Target, a Zn-ribbon domain-containing OB-fold protein: MASGEAFVVEGKLRVPYDNWYGTLASAFFRELRDHGKIRGIRCPACEKVYMPPRSVCPRCLGTLSEWVDLPPTGTLQTFTVVHYDYGQYYQPMKPPYLLGIIRLDGADTGLCHLLGEVEQQELAPGLRVEARFREDRKGNILDIVYFRPIR

Starting design, a 92-residue minibinder: DKEGIEVDVKWNDKTKELDVTVRVKAGQTAVVVEILTDKDGNKVTVPLIITGYYDKNGNPKVRVIQILFIYVKDEDGELRLVAIIMYENEVN

Structure prediction before any mutation:
Amino acid sequence: MASGEAFVVEGKLRVPYDNWYGTLASAFFRELRDHGKIRGIRCPACEKVYMPPRSVCPRCLGTLSEWVDLPPTGTLQTFTVVHYDYGQYYQPMKPPYLLGIIRLDGADTGLCHLLGEVEQQELAPGLRVEARFREDRKGNILDIVYFRPIR
Amino acid sequence: DKEGIEVDVKWNDKTKELDVTVRVKAGQTAVVVEILTDKDGNKVTVPLIITGYYDKNGNPKVRVIQILFIYVKDEDGELRLVAIIMYENEVN
């Protein structure tokens, strides 16, 4: 079914990573490491709760500082399967593995993270999921080992 | 140039963009990994999972799944994974 003729496409892909760490991220990861808590950040003007946390509300443009605890439960919005091994030094685990966009209960945005204890055929938007935490937490996002279906 | 797949990727640090040129057949998938390191030793690993296809009208298209693994160096010099970000992009 593959076409016999190759085609060429050119494009640009943004890599917007500059906003993901610093004092805000340190506070988030300290709570995750030390207490197994996932925290979002609330805008006092529009009351949106951001998880992952942000320093500035994209709607109201104000600086955000109000942390809120979020339950470790949420809803799967979408997913993908990673099949390709591009080096263990540069990916969290050997393929194949599942990545999902999870919206935690109480958050207005989604978190991209690993899915586990689930077969690909069971995944669909709307699936209820819960975080599985590492016992020996290190202060990185893999202190949440993955999200799994609530059974 | 195995199986007729070619991917050329160039990083533009000023715009924070990857300039991508892809040569594939419909049904082929290519994987390219870019590794970006800043002056402080923080890293962003960017696997690009690139699939060629024809749309409903028969026009050639490329779907790109872009995954960012963002690593920040801690005070002990260890890289700490702080975020996974996933985008699905259309390359024009």
């Amino acid at each position: 079914m593959a076409s016999g003729e190759a085609f060429v496409v050119e494009g640009k892909l943004r890599v917007p990573y500059d906003n993901w760490y610093g004092t805000l991220a340190s506070a988030f990861f300290r709570e995750l490491r030390d207490h197994g808590k996932i925290r979002g950040i609330r805008c006092p003007a529009c009351e949106k709760v951001y998880m992952p946390p942000r320093s500035v509300c994209p709607r109201c443009l104000g600086t955000l500082s109000e942390w809120v605890d979020l339950p470790p439960t949420g809803t799967l919005q979408t997913f993908t399967v990673v099949h390709y091994d591009y080096g263990q030094y540069y990916q969290p685990m050997k393929p194949p593995y599942l990545l999902g966009i999870i919206r935690l209960d109480g958050a207005d945005t989604g978190l991209c993270h690993l899915l586990g204890e689930v077969e690909q055929q069971e995944l669909a938007p709307g699936l209820r999921v819960e975080a599985r935490f590492r016992e020996d937490r290190k202060g990185n996002i893999l202190d949440i080992v993955y999200f799994r279906p609530i059974r | 140039d195995k199986e007729g797949i070619e991917v050329d990727v160039k990083w533009n640090d000023k715009t924070k963009e990857l300039d991508v040129t892809v040569r594939v057949k419909a049904g082929q998938t290519a994987v390219v990994v870019e590794i970006l390191t800043d002056k402080d030793g923080n890293k962003v690993t960017v696997p690009l999972i690139i699939t060629g296809y024809y749309d409903k009208n028969g026009n050639p298209k490329v779907r790109v799944i872009q995954i960012l693994f963002i690593y920040v160096k801690d005070e002990d010099g260890e890289l700490r994974l702080v975020a996974i970000i996933m985008y699905e992009n259309e390359v024009n």

All structures here were computed, and the effect of each substitution was inferred from a model's assessment of the interface, not measured.

Binder strand 2, from K16 to V24, paired backbone to backbone with the target's F7 to V15 segment, with a salt bridge from binder D19 to target K12. Binder strands 3 and 4 met the target's loop tyrosines Y84, Y86 and Y90. Strands 5 and 6 lay against target L99, and strand 6 also reached C112 and the helical residues I141 and L142.

## Step 1: R23A and L81V

The R23A/L81V variant was predicted to bind more weakly than the starting design. Binder R23 had rested on target A6 and V8, while binder L81 touched I141 and L142 and formed a backbone hydrogen bond with I141. Both side chains became shorter, which may have cost packing, but the variant could not be placed reliably and neither substitution was tested alone.

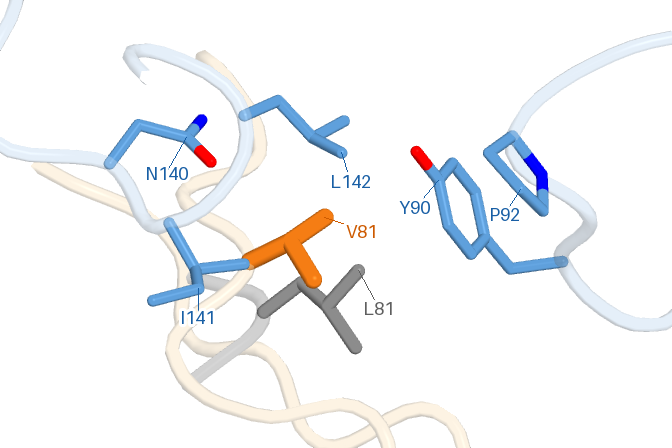
L81V near target I141 and L142, with the old side chain gray, the new one orange and target residues blue. Each close-up shows one of several predicted models, with close polar atoms joined by dashes; the text follows the consensus of the predictions, so the two can differ.

## Step 2: I84E

There was reason to expect that I84E made binding much weaker. Binder I84, on strand 6, had sat against target L99 and C112. The model found no dependable arrangement for the variant, but a charged carboxylate would probably be costly to bury on that nonpolar patch.

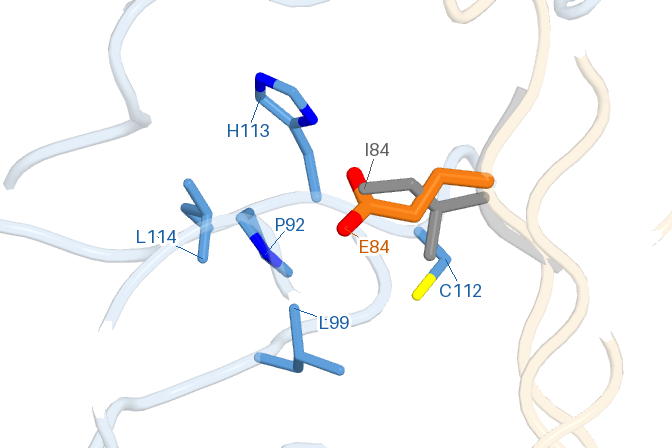
I84E beside target L99, C112 and H113.

## Step 3: V44M

With V44M installed, predicted binding was about equivalent, and the starting design remained the running best. This strand 4 position exchanged target Y17 for V15, and binder V82 picked up target W20. Trading one hydrophobic partner for another apparently brought little net benefit.

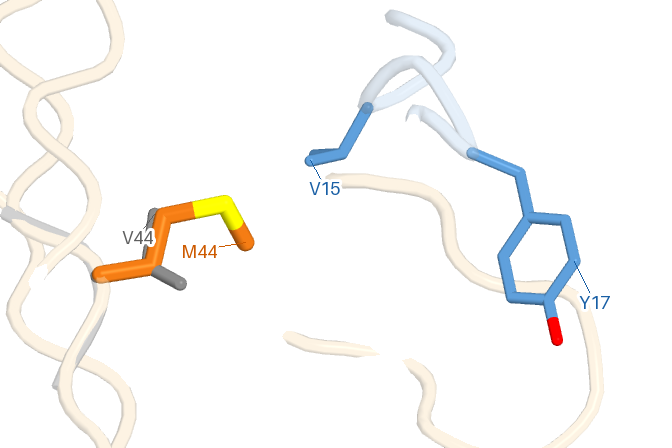
V44M with target V15 and Y17.

## Step 4: I49V

Per the model, binding after I49V moved neither up nor down appreciably, and the substitution was not kept. Both side chains reached from strand 4 to target Y84, suggesting that isoleucine's extra carbon was dispensable.

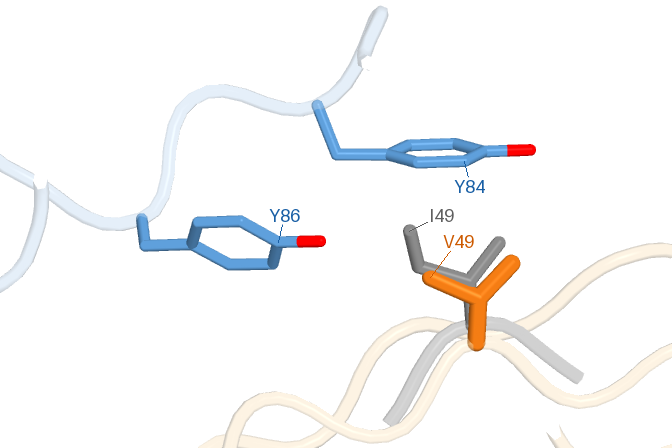
I49V near target Y84 and Y86.

## Step 5: R80H and L81I

The R80H and L81I changes together seemed to hurt predicted binding. Binder R80 had lain along target G139 and N140, next to L81 on target I141 and L142; the new contacts could not be modelled with confidence. As in step 1, position 81 received a β-branched residue, hinting that leucine's shape fitted better, though the accompanying substitution could explain either result.

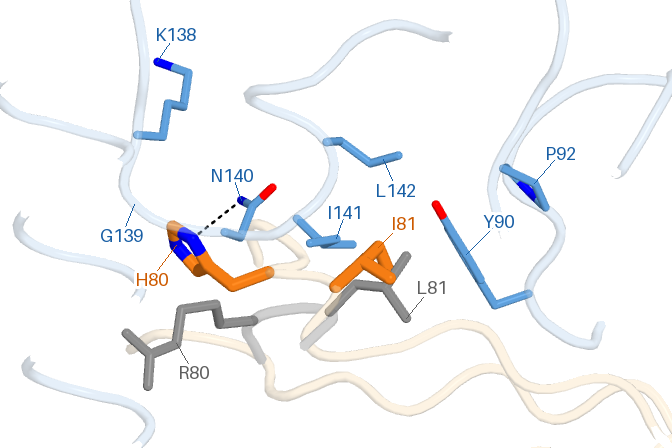
R80H and L81I beside the target stretch from K138 to L142.

## Step 6: V91L

The V91L variant was predicted to bind far more strongly and became the running best. Near the end of strand 6, valine had touched target V9 and G11, whereas leucine touched G11 and L13. Binder V82 also gained target Y21. Glycine leaves open space on a strand's face, and the longer leucine plausibly filled it while reaching a hydrophobic neighbor.

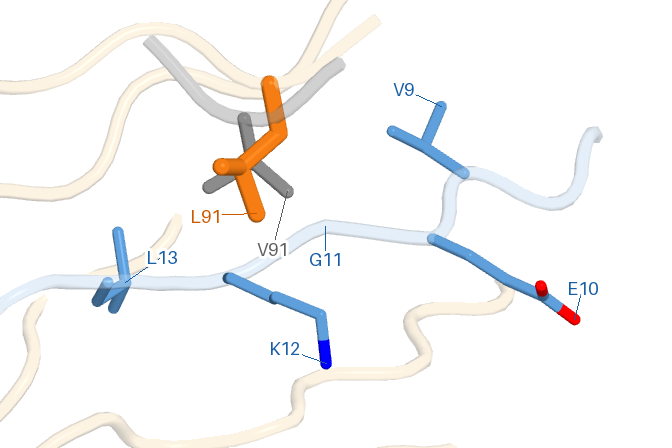
V91L over target V9, G11 and L13.

## Step 7: V24M

There was reason to expect that V24M made binding stronger, and it was carried forward with V91L. This strand 2 residue kept its backbone hydrogen bond to target F7 but stopped packing against it. Elsewhere, binder W11, K25 and F69 gained target Y17, A2 and Y86 respectively, while binder V64 lost L13 and V82 lost Y21. Methionine's own contacts did not explain the improvement.

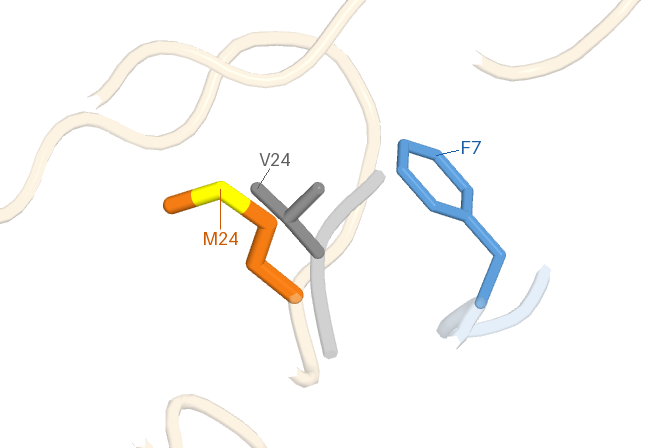
V24M next to target F7.

## Step 8: V22A and Y87W

With V22A and Y87W installed, the design was modelled as an inferior binder. Binder A22 retained the backbone bond to target V9. On strand 6, W87 added target R14 to the existing P16 contact, and binder Q66 gained target L13. The contacts did not account for the decline. Alanine's weaker preference for strands or tryptophan's bulk might have contributed.

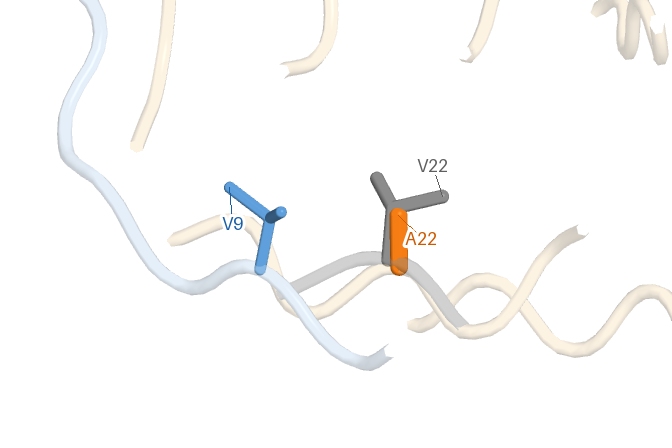
V22A opposite target V9.

## Step 9: V20I and V22T

Per the model, binding after V20I and V22T moved downward from the running best. Binder I20 kept the backbone bond to target G11 and the packing against L13, while T22 added a hydrogen bond to the backbone of target V9. Binder V64 gained target L13 as L48 lost it, and binder R80 lost its packing against target N140. Together with step 8, this suggested that position 22 preferred valine to a smaller or more polar residue, although neither step isolated it.

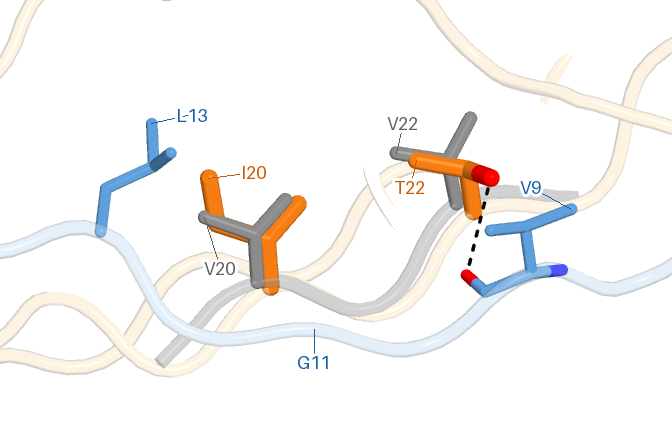
V20I and V22T along target V9, G11 and L13.

## Step 10: T45V and I85R

The T45V and I85R changes seemed to help predicted binding, and both joined the running best. Binder position 45, on strand 4, stayed against target Y90, where a methyl in place of a hydroxyl may have suited the aromatic ring. Binder I85 had only grazed target W20 and C112, and arginine brushed these and P16. Binder I84 gained target H113, while F69 lost Y86 and Y87 lost P16. The benefit could not be assigned to either substitution alone.

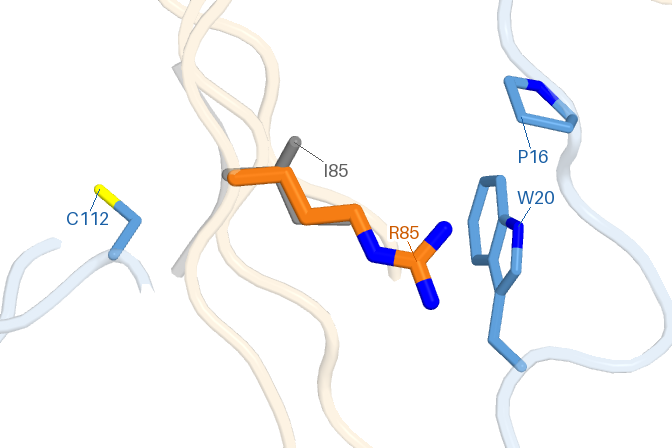
I85R near target P16, W20 and C112.

## Step 11: Q66L

The Q66L variant was expected to show weaker binding than the running best. Binder Q66, on strand 5, had hydrogen-bonded to the backbone of target R14. Leucine's side chain cannot do so, and it only skimmed L13 and R14. Binder V64 and Y87 gained target L13 and P16, while L48 and I84 lost L13 and H113. The likeliest cost was giving up a hydrogen bond for little packing in return.

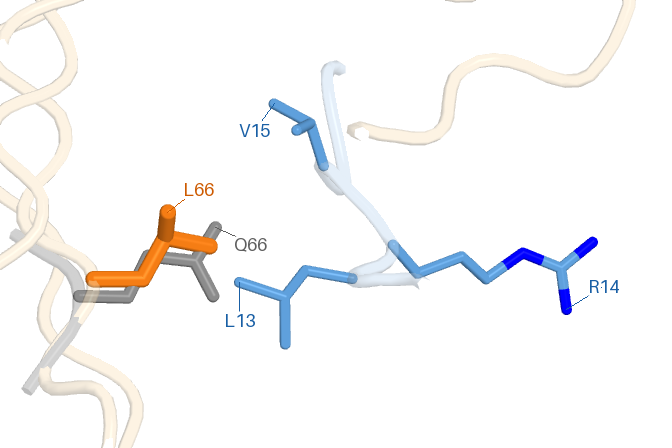
Q66L beside target L13, R14 and V15.

## Step 12: P47L and V62I

There was reason to expect that P47L with V62I left binding about the same, and neither was retained. Binder position 47 moved from target Y86 to V82, and binder I62 reached target F7 as well as V9. Binder V33, V45 and V46 gained target Y84, Y86 and V15 respectively. The added hydrophobic contact brought no evident advantage, though opposing effects could have cancelled.

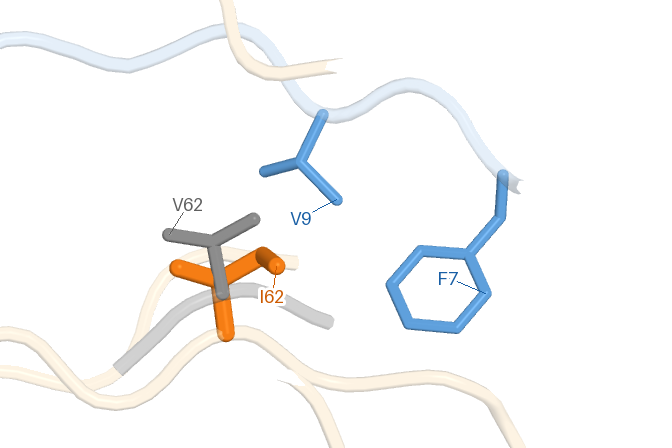
V62I with target F7 and V9.

## Step 13: K25G and L36M

With K25G and L36M installed, the binder was predicted to be inferior. Binder K25, in a loop, had rested on target A2 and A6, whereas glycine made only glancing contact with E5 to F7. Nearby, binder A26 lost its backbone bond to target S3, and Q28 lost target A2. On strand 3, L36 had covered target V15 and Y17, but methionine scarcely reached V15. A more flexible loop, poorer packing at position 36, or both could have been responsible.

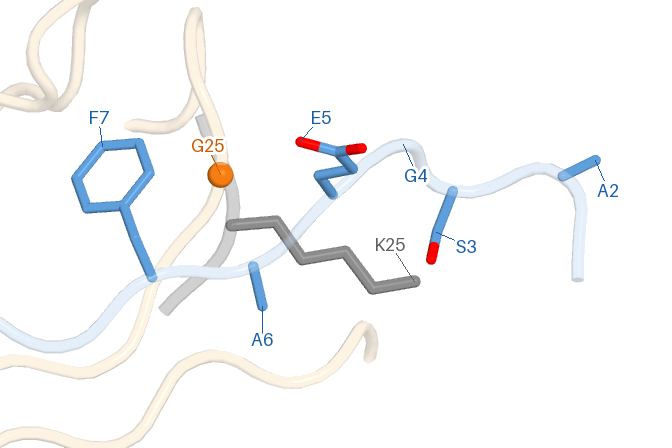
K25G alongside target A2 to F7.

## Step 14: R80N

Per the model, binding after R80N stayed roughly level, and arginine was kept. Binder R80 had hydrogen-bonded to the backbone of target G139, and asparagine bonded to N140 instead. One polar link to this loop apparently served about as well as the other.

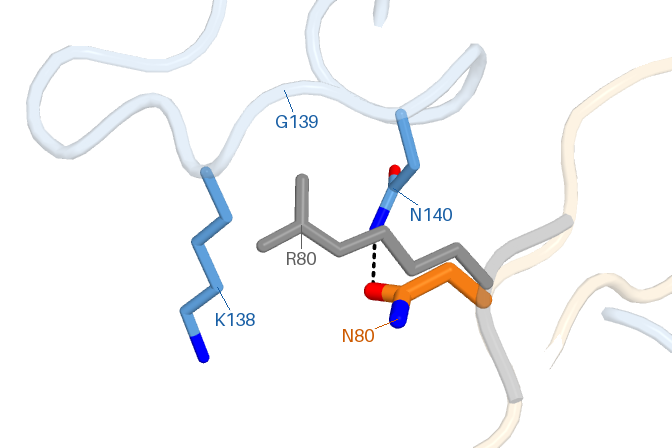
R80N near target K138, G139 and N140.

## Step 15: I84M and R85E

The I84M and R85E changes seemed to do little to predicted binding and were not adopted. Binder M84 kept target H113 but exchanged L99 and C112 for P92 and L114. Neighboring M86 gained target F79 and L99 and lost C112. Binder E85 only brushed target P16 and C112, which may explain why glutamate was tolerated here, in this pair, but not at the more closely packed position 84.

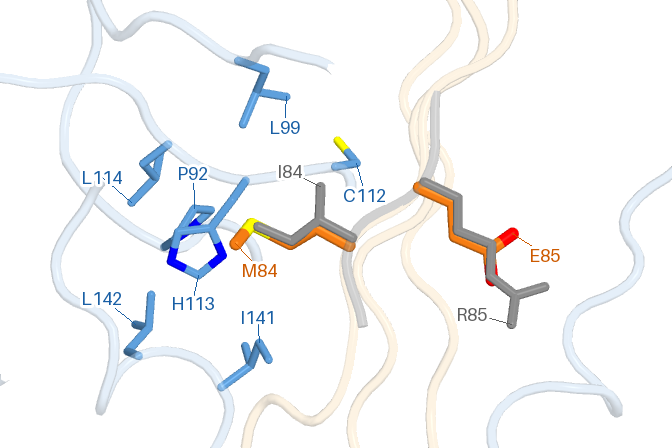
I84M and R85E near target P92, L99, C112, H113 and L114.

## The best design

The design from step 10, carrying V24M, T45V, I85R and V91L, was the overall best and ranked far above the start, with a confidently predicted interface.

Its sequence: DKEGIEVDVKWNDKTKELDVTVRMKAGQTAVVVEILTDKDGNKVVVPLIITGYYDKNGNPKVRVIQILFIYVKDEDGELRLVAIRMYENELN

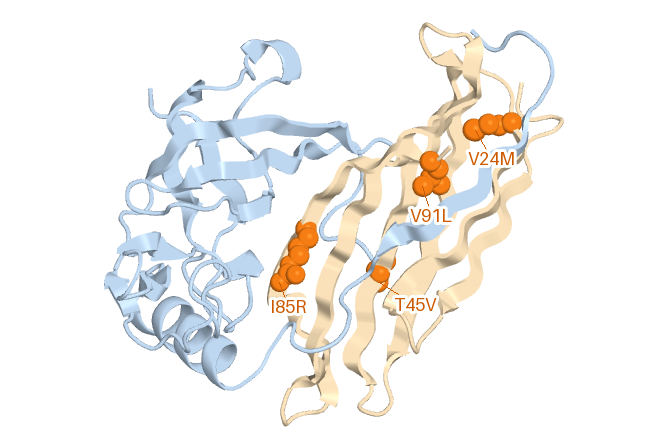
The whole final complex, with the target pale blue, the binder pale orange and side chains that differ from the start as orange spheres.

## What the predictions favored

The favored designs paired binder strand 2 with target F7 to V15 and covered that segment with nonpolar side chains. The clearest single gains came from leucine at binder position 91, over target G11, and methionine at 24, for reasons the contacts left unclear. Position 66 favored glutamine, with its hydrogen bond to the target backbone, over leucine. Position 84 called for a hydrophobic side chain near target L99 and C112.

Paired substitutions gave less certain support for binder V45 against target Y90 together with R85, and for keeping V22, K25, L36 and L81. Binder positions 44 and 49 accepted the alternative nonpolar residues tried, and 80 accepted another hydrogen-bonding residue.

The predictions argued most strongly against a negative charge at binder position 84, plainly against removing the polar group at 66, and tentatively against glycine at 25, β-branching at 81, or a smaller or polar residue at 22.